Designing a minibinder for a Streptomyces carrier domain

A binder for this site has to satisfy several kinds of chemistry in a small space. The target, a carrier domain-containing protein from Streptomyces sp. YIM 121038, presents helices and a short loop on which hydrophobic side chains lie among hydroxyls, charges and exposed backbone. Covering the hydrophobic patches releases water, but any polar group buried along with them needs a new hydrogen-bonding partner.

The target sequence is: MQGSATNEKEASTVSAADVEQSALKWLRAELDDQEISGSDNFLDIGGHSLTFSKLNVFLGDSFGISLDMKTTYDGTLAAALLAAQPITTEPTSK

The starting design, a helical minibinder of 89 residues, is: MSEEEIENLFYLVMKDFKYYFKKGKIYKYYKRFAKAVDRSDEELQELGYQLAYILSQIIDLYEEGASEEELIDELEPKLKSLLRAVLSA

The predicted pose of the binder on its target:
């Protein structure tokens, strides 16, 4: 119900709340910890650089965004997700 | 992985350990690290298992009563040695 209603109402935009909910769902499954919330720190939930790399692949695929390492490690998950940058320019070596 | 990404990984392992040691959660940290390695692709898995082995050795010293300073003094050179080997490959 929740996702369907949101999609019908705001089909043309993806909100910060949608990004956060998707990232939290991914982290809860990855770390097998249903208590993870946006107020948690990445390190506190058992996150580390391997988790960070995998999460960024997921966020890139799902939303075209990438997390900053320092922001993610030093603050809350919610803050890090709000600070995430669009993948607008990949390093071009062509 | 780029050389910078690998160096950042090792830097963050040290930061992770210090954080969880001060929180009294190094066993929980190790268990979650090992689980994340198990769920990684083959390339990351190989490196992750080596890091997990180093962490298990540090946990053994912790159980023997080593202080935080002693644990860091053991962990840092083990990480640097592995990093050097990985970057040379």
């Amino acid at each position: 119900m929740q996702g369907s209603a949101t999609n019908e109402k705001e089909a043309s935009t993806v909100s910060a709340a949608d990004v956060e909910q998707s990232a939290l769902k991914w982290l809860r499954a990855e770390l097998d910890d249903q208590e993870i919330s946006g107020s948690d720190n990445f390190l506190d939930i058992g996150g580390h650089s391997l988790t960070f790399s995998k999460l960024n692949v997921f966020l890139g695929d799902s939303f075209g965004i990438s997390l900053d390492m320092k922001t993610t490690y030093d603050g809350t998950l919610a803050a890090a997700l709000l600070a995430a940058q669009p993948i607008t320019t990949e390093p071009t070596s062509k | 992985m780029s050389e910078e990404e690998i160096e950042n990984l090792f830097y963050l392992v040290m930061k992770d350990f210090k954080y969880y040691f001060k929180k009294g959660k190094i066993y929980k940290y190790y268990k979650r690290f090992a689980k994340a390695v198990d769920r990684s692709d083959e390339e990351l898995q190989e490196l992750g298992y080596q890091l997990a082995y180093i962490l298990s050795q540090i946990i053994d010293l912790y159980e023997e009563g080593a202080s935080e300073e002693e644990l860091i003094d053991e962990l840092e050179p083990k990480l640097k040695s592995l990093l050097r080997a990985v970057l040379s490959a």

All structures and effects on binding described here are computed rather than measured, and they may be mistaken. Each trial makes a mutation in the binder and compares the result with the reference, the best design so far. The first reference is the starting design, which has no reliably predicted binding position.

Trial 1 is V13->T in the binder's first helix, where the uncertain starting complex leaves the valine's contacts unknown. The mutation is expected to enhance affinity greatly. The binder now takes up a defined position, with T13 hydrogen bonded to the target's S49. Threonine is nearly the shape of valine but has a hydroxyl in place of a methyl, so it probably gives the serine a partner without demanding more room. This design becomes the reference.

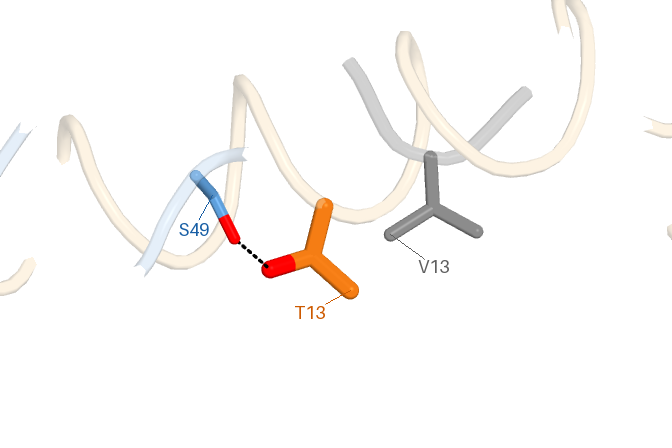
V13->T beside the target's S49, with the old side chain in gray, the new one in orange and target residues in blue. The close-ups each come from a single predicted structure, whose polar contacts are dashed; the description keeps to bonds found in a majority of the models.

Trial 2 makes D16->N, one turn along the same helix. The aspartate lies against the target's H48 and Y73 and hydrogen bonds to Y73 and to both the side chain and backbone of S49. The variant is predicted to bind much worse, and its placement becomes uncertain. Asparagine removes the charge and turns an acceptor oxygen into a donor group, which likely suits this cluster of target donors poorly.

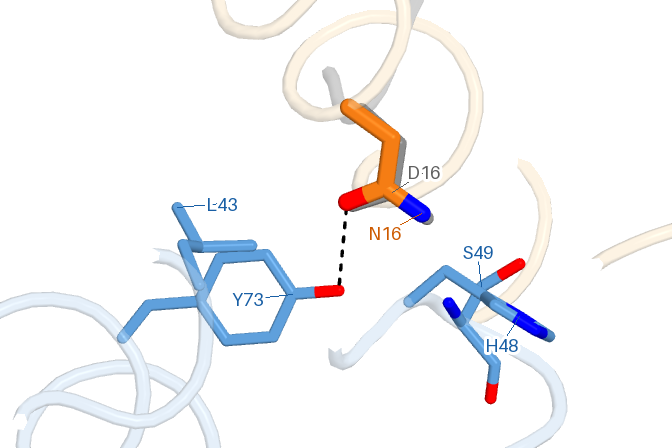
D16->N with the target's L43, H48, S49 and Y73.

Trial 3, F33->M, changes a ring in the second helix that rests on the target's H48 and L50. It is predicted to destabilize the complex severely. Methionine reaches the same residues, and the backbone of binder R32 even gains a hydrogen bond to H48. The contacts alone do not explain the loss, though a flexible chain may fill this space less well than a rigid ring.

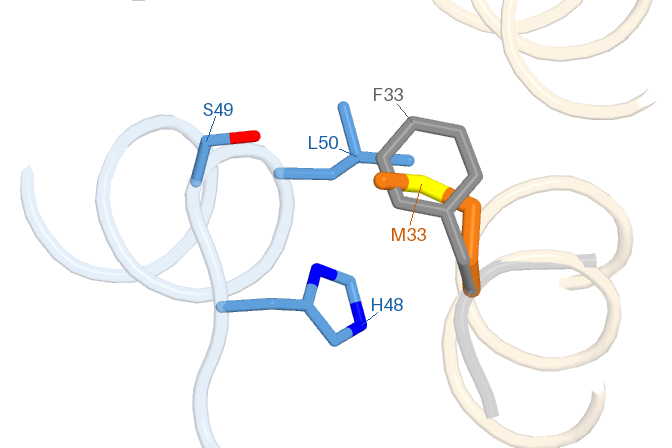
F33->M with the target's H48, S49 and L50.

In trial 4, S56->A replaces a third-helix serine that has no lasting contact with the target. The predicted effect is neutral. Alanine also stays clear of the target, so the hydroxyl appears to contribute little. The reference keeps its serine, since neutral mutations are not carried forward.

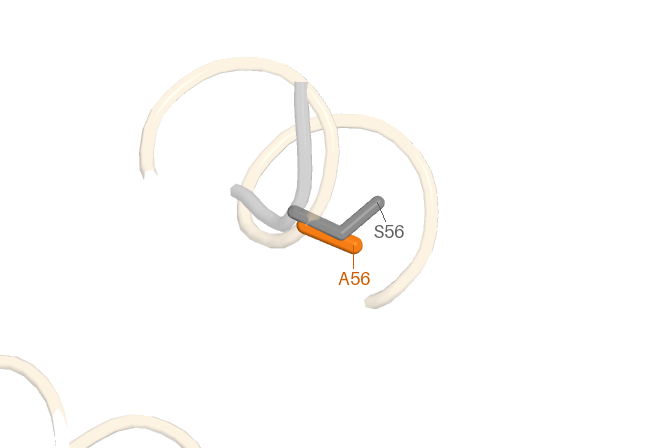
S56->A, with no target residue near enough to be shown.

Trial 5 is R32->N in the second helix, where the arginine leans on G46 in the target's loop. Affinity is expected to stay about the same. N32 gives up that contact and hydrogen bonds through its backbone to the target's H48. Neither the length nor the charge of arginine seems essential here.

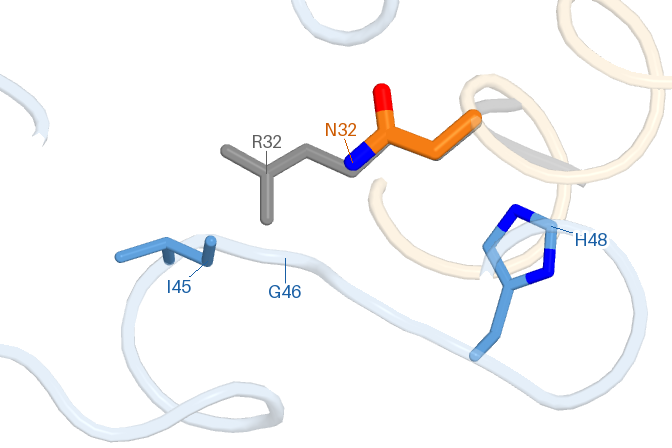
R32->N with the target's I45, G46 and H48.

Trial 6 introduces V37->F at a second-helix position that touches the target's L50. This is expected to hurt badly, and the binder can no longer be placed with confidence. Both side chains are hydrophobic, so size and shape are the likely problem: the ring may not fit where valine meets the leucine.

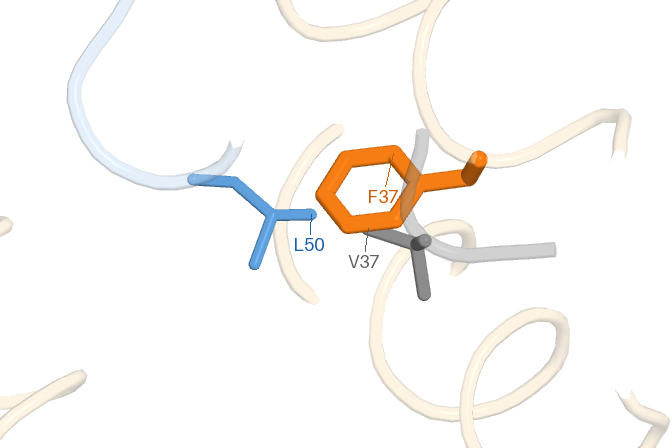
V37->F beside the target's L50.

Trial 7 makes Y19->H in the first helix. The tyrosine contacts the target's L43 and hydrogen bonds to its D44. The variant is predicted to bind about as well as the reference. Histidine keeps the L43 contact and loses the hydrogen bond, which suggests that this bond is worth little, perhaps because water can satisfy D44 equally well.

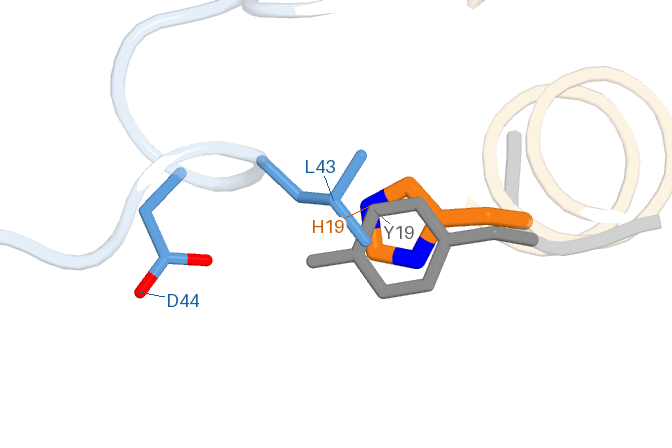
Y19->H with the target's L43 and D44.

Trial 8, Y20->A, changes the next tyrosine, which lies against the target's L43 and hydrogen bonds to the backbone of L43 and G47. The mutation is predicted to be strongly deleterious, leaving no dependable model of the complex. Alanine removes ring and hydroxyl together, so the loss could reflect packing, hydrogen bonding or both.

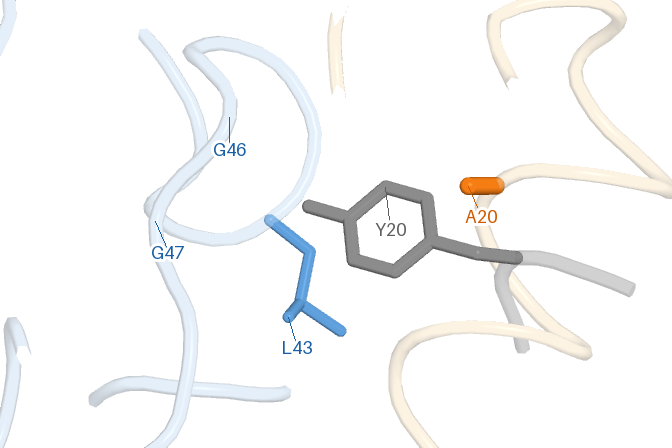
Y20->A with the target's L43, G46 and G47.

In trial 9 the mutation is A36->L in the second helix. The alanine touches the target's L50, and its backbone hydrogen bonds to K54. The change is expected to reduce affinity sharply. Leucine reaches the target's E30, H48, L50, T51 and K54, while binder R39 loses its hydrogen bond to the A29 backbone and its salt bridge to D32. A plausible reading is that leucine covers polar groups without offering them a partner. More contact need not mean a better fit.

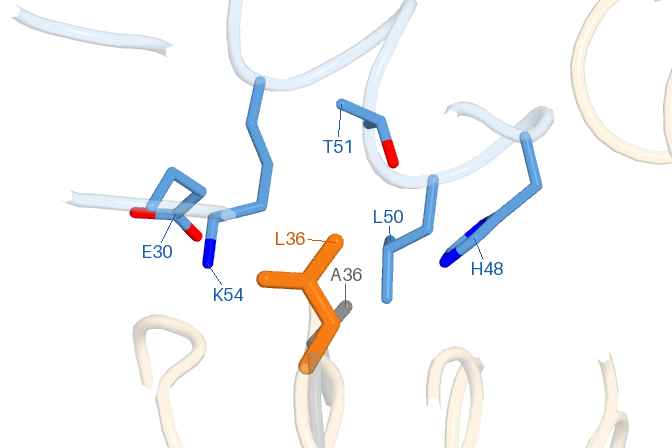
A36->L with the target's E30, H48, L50, T51 and K54.

Trial 10 is Y20->H, at the tyrosine that touches the target's L43 and bonds to the L43 and G47 backbone. Binding is predicted to be far worse. Histidine only grazes L43, G46 and G47 and makes neither hydrogen bond. Together with the alanine result, this suggests that the position needs tyrosine's full reach to bring a hydroxyl to the target backbone.

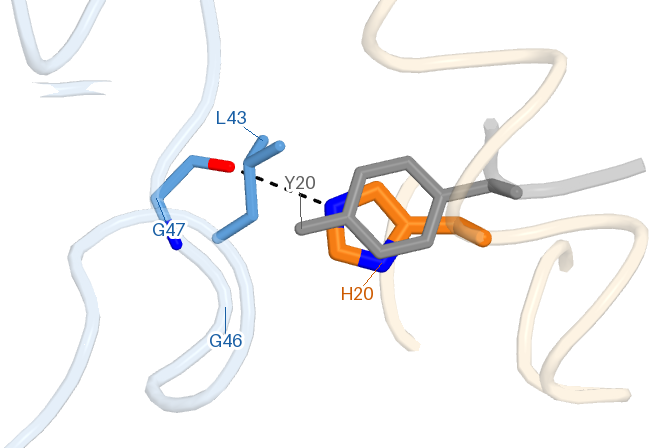
Y20->H with the target's L43, G46 and G47.

Trial 11 makes A36->E, replacing the alanine that sits against the target's L50 and bonds through its backbone to K54. This one is predicted to be neutral. Glutamate touches E30, H48, L50 and K54 and forms a salt bridge with K54, but comes close to the like charge of E30. Binder R39 gains a salt bridge to E30, while binder K35 and R39 both lose theirs to the target's D32. Gains and costs may cancel. Since glutamate is tolerated, leucine's trouble probably lies in its hydrophobic, branched character more than in size alone.

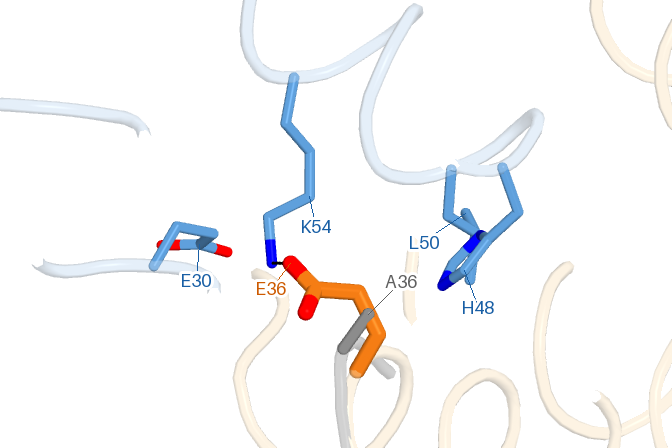
A36->E with the target's E30, H48, L50 and K54.

Trial 12 introduces R39->T in the second helix. The arginine hydrogen bonds to the backbone of the target's A29 and E30, forms a salt bridge with D32, and bonds through its own backbone to K54. The mutation is predicted to stabilize the complex. T39 hydrogen bonds to K54, and binder L44 gains contact with the target's S53, although the arginine's links to A29, E30 and D32 are gone, as is the salt bridge from binder K35 to D32. Those exposed interactions may have been worth less than a closer seat near S53 and K54. This design, carrying V13->T/R39->T, becomes the reference.

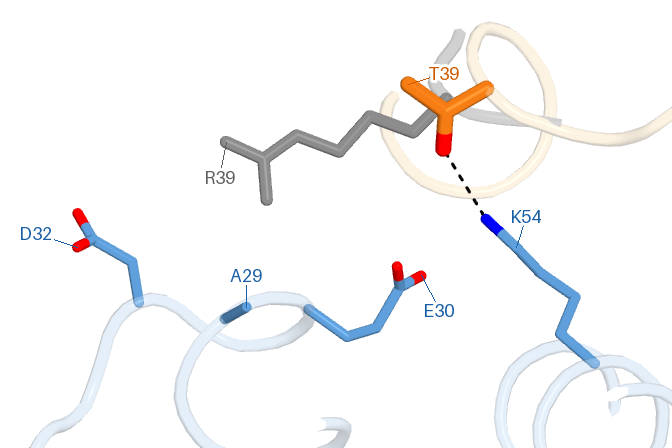
R39->T with the target's A29, E30, D32 and K54.

Trial 13 applies Y19->H to the new reference, in which the tyrosine still touches the target's L43 and bonds to D44. No appreciable change in affinity is expected. Histidine again keeps only the L43 contact, so the bond to D44 looks dispensable in both backgrounds.

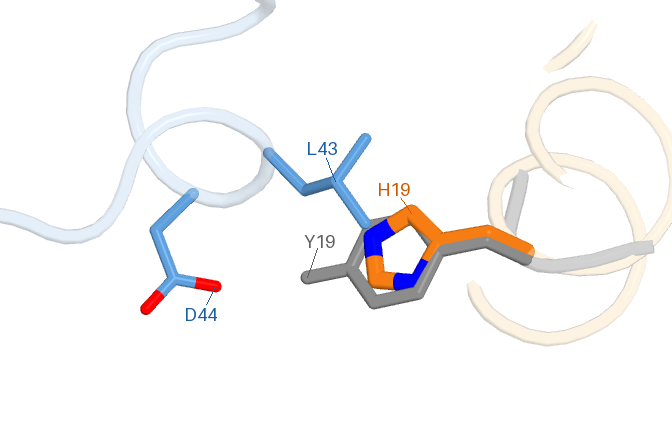
Y19->H shown with the target's L43 and D44.

Trial 14 is D60->A, at a third-helix aspartate with no persistent target contact. It is expected neither to help nor to hurt. Alanine makes no contact either, and the charge is probably too remote to matter.

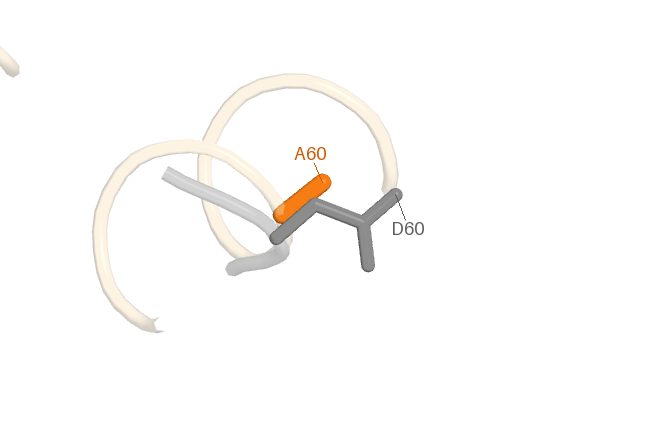
D60->A, with no target residue close enough to appear.

In trial 15, L9->M alters a first-helix leucine that rests against the target's S49 and L50. The complex is predicted to be about as stable as before. Methionine only brushes S49, L50 and S53, and binder D16 loses its hydrogen bond to the S49 side chain. The position seems to tolerate a looser hydrophobic fit.

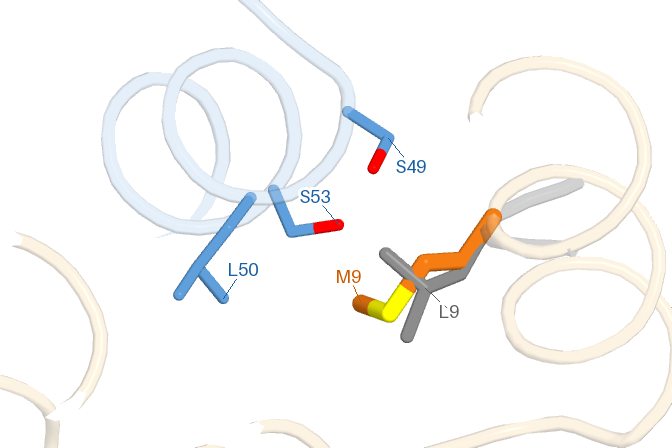
L9->M with the target's S49, L50 and S53.

Trial 16 makes S81->A in the fourth helix, where the serine does not engage the target. The mutation is predicted to be neutral. Alanine forms no new contact, and the position appears to have little bearing on the interface.

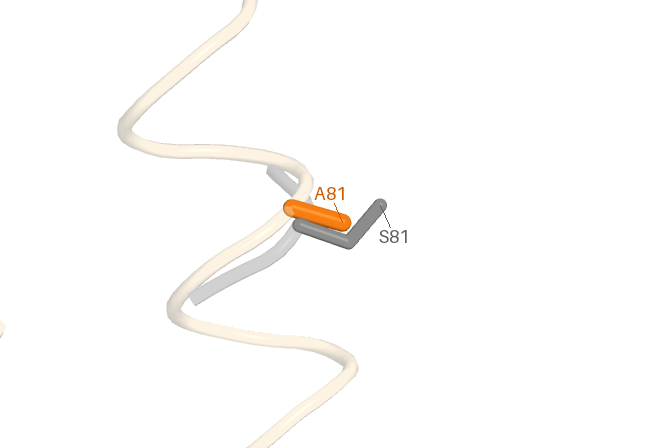
S81->A, with no target residue within drawing distance.

Trial 17, R32->T, replaces the arginine that leans on the target's G46. This is expected to reduce affinity. Threonine makes only glancing contact with G46 and H48, and binder D16 loses its bond to the S49 side chain. That bond also disappeared in the neutral L9->M trial, so it is an incomplete explanation. Asparagine was tolerated here in the earlier reference and made a backbone bond to H48. Threonine lacks this compensation, and its branching near the backbone may suit the helix poorly.

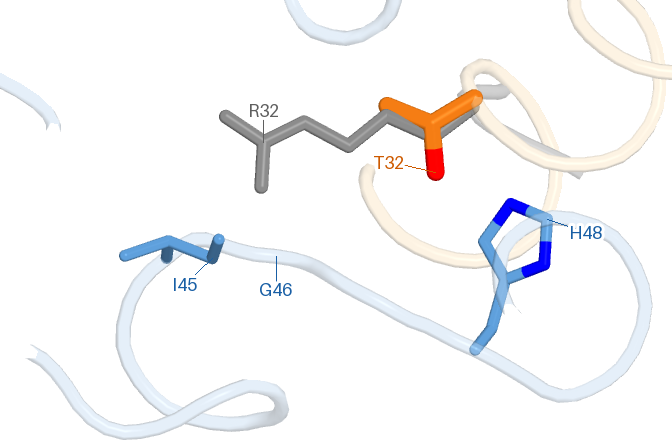
R32->T with the target's I45, G46 and H48.

Trial 18 is D16->E. In this reference the aspartate touches the target's H48 and S49 and hydrogen bonds to Y73 and to the side chain and backbone of S49. The variant is predicted to bind far worse. Glutamate keeps all these interactions and binder K15 gains contact with Y73, but binder L44 loses the target's S53. The contacts hardly account for so large an effect, although the extra methylene may shift the binder. With asparagine also unfavorable, both charge and length appear to matter.

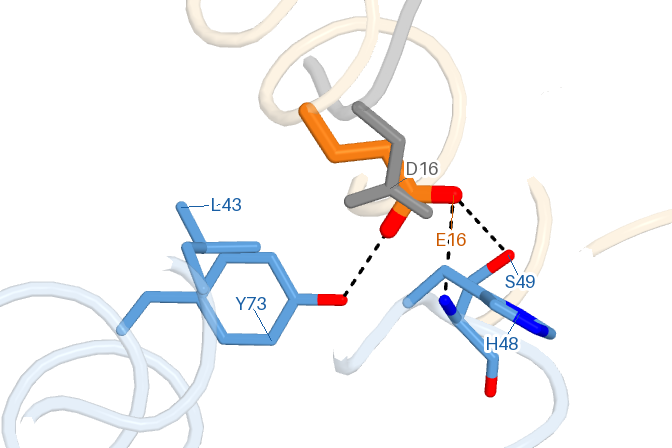
D16->E with the target's L43, H48, S49 and Y73.

The best design overall is that of trial 12, V13->T/R39->T. It has a confidently modelled interface and is predicted to bind far better than the start.

Its sequence is: MSEEEIENLFYLTMKDFKYYFKKGKIYKYYKRFAKAVDTSDEELQELGYQLAYILSQIIDLYEEGASEEELIDELEPKLKSLLRAVLSA

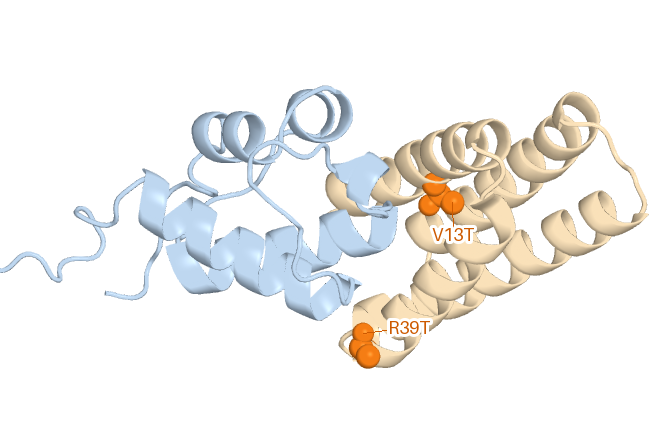
The final complex, with the target in pale blue, the binder in pale orange and the side chains that differ from the start as orange spheres.

The predictions favor a binder that gives the target's S49 and the adjoining loop precisely sized polar partners. That means a small hydroxyl side chain at binder position 13, aspartate at 16 for S49 and Y73, and tyrosine at 20 for the L43 and G47 backbone. Around the target's L50 they favor an aromatic ring at binder position 33 and a compact hydrophobic residue at 37, while threonine is preferred to arginine at 39, facing K54. Binder N8, L12, Y29 and L44 also line the interface, with L12 reaching the target's F52, M69 and Y73, but none was varied.

Binder positions 9 and 19 accept the similar residues tried, 32 accepts asparagine, 36 accepts glutamate, and 56, 60 and 81 accept alanine, all without predicted gain. The predictions argue against altering the charge or length of D16, shortening Y20, replacing the F33 ring with a flexible chain, and putting threonine at 32 or hydrophobic bulk at 36 or 37.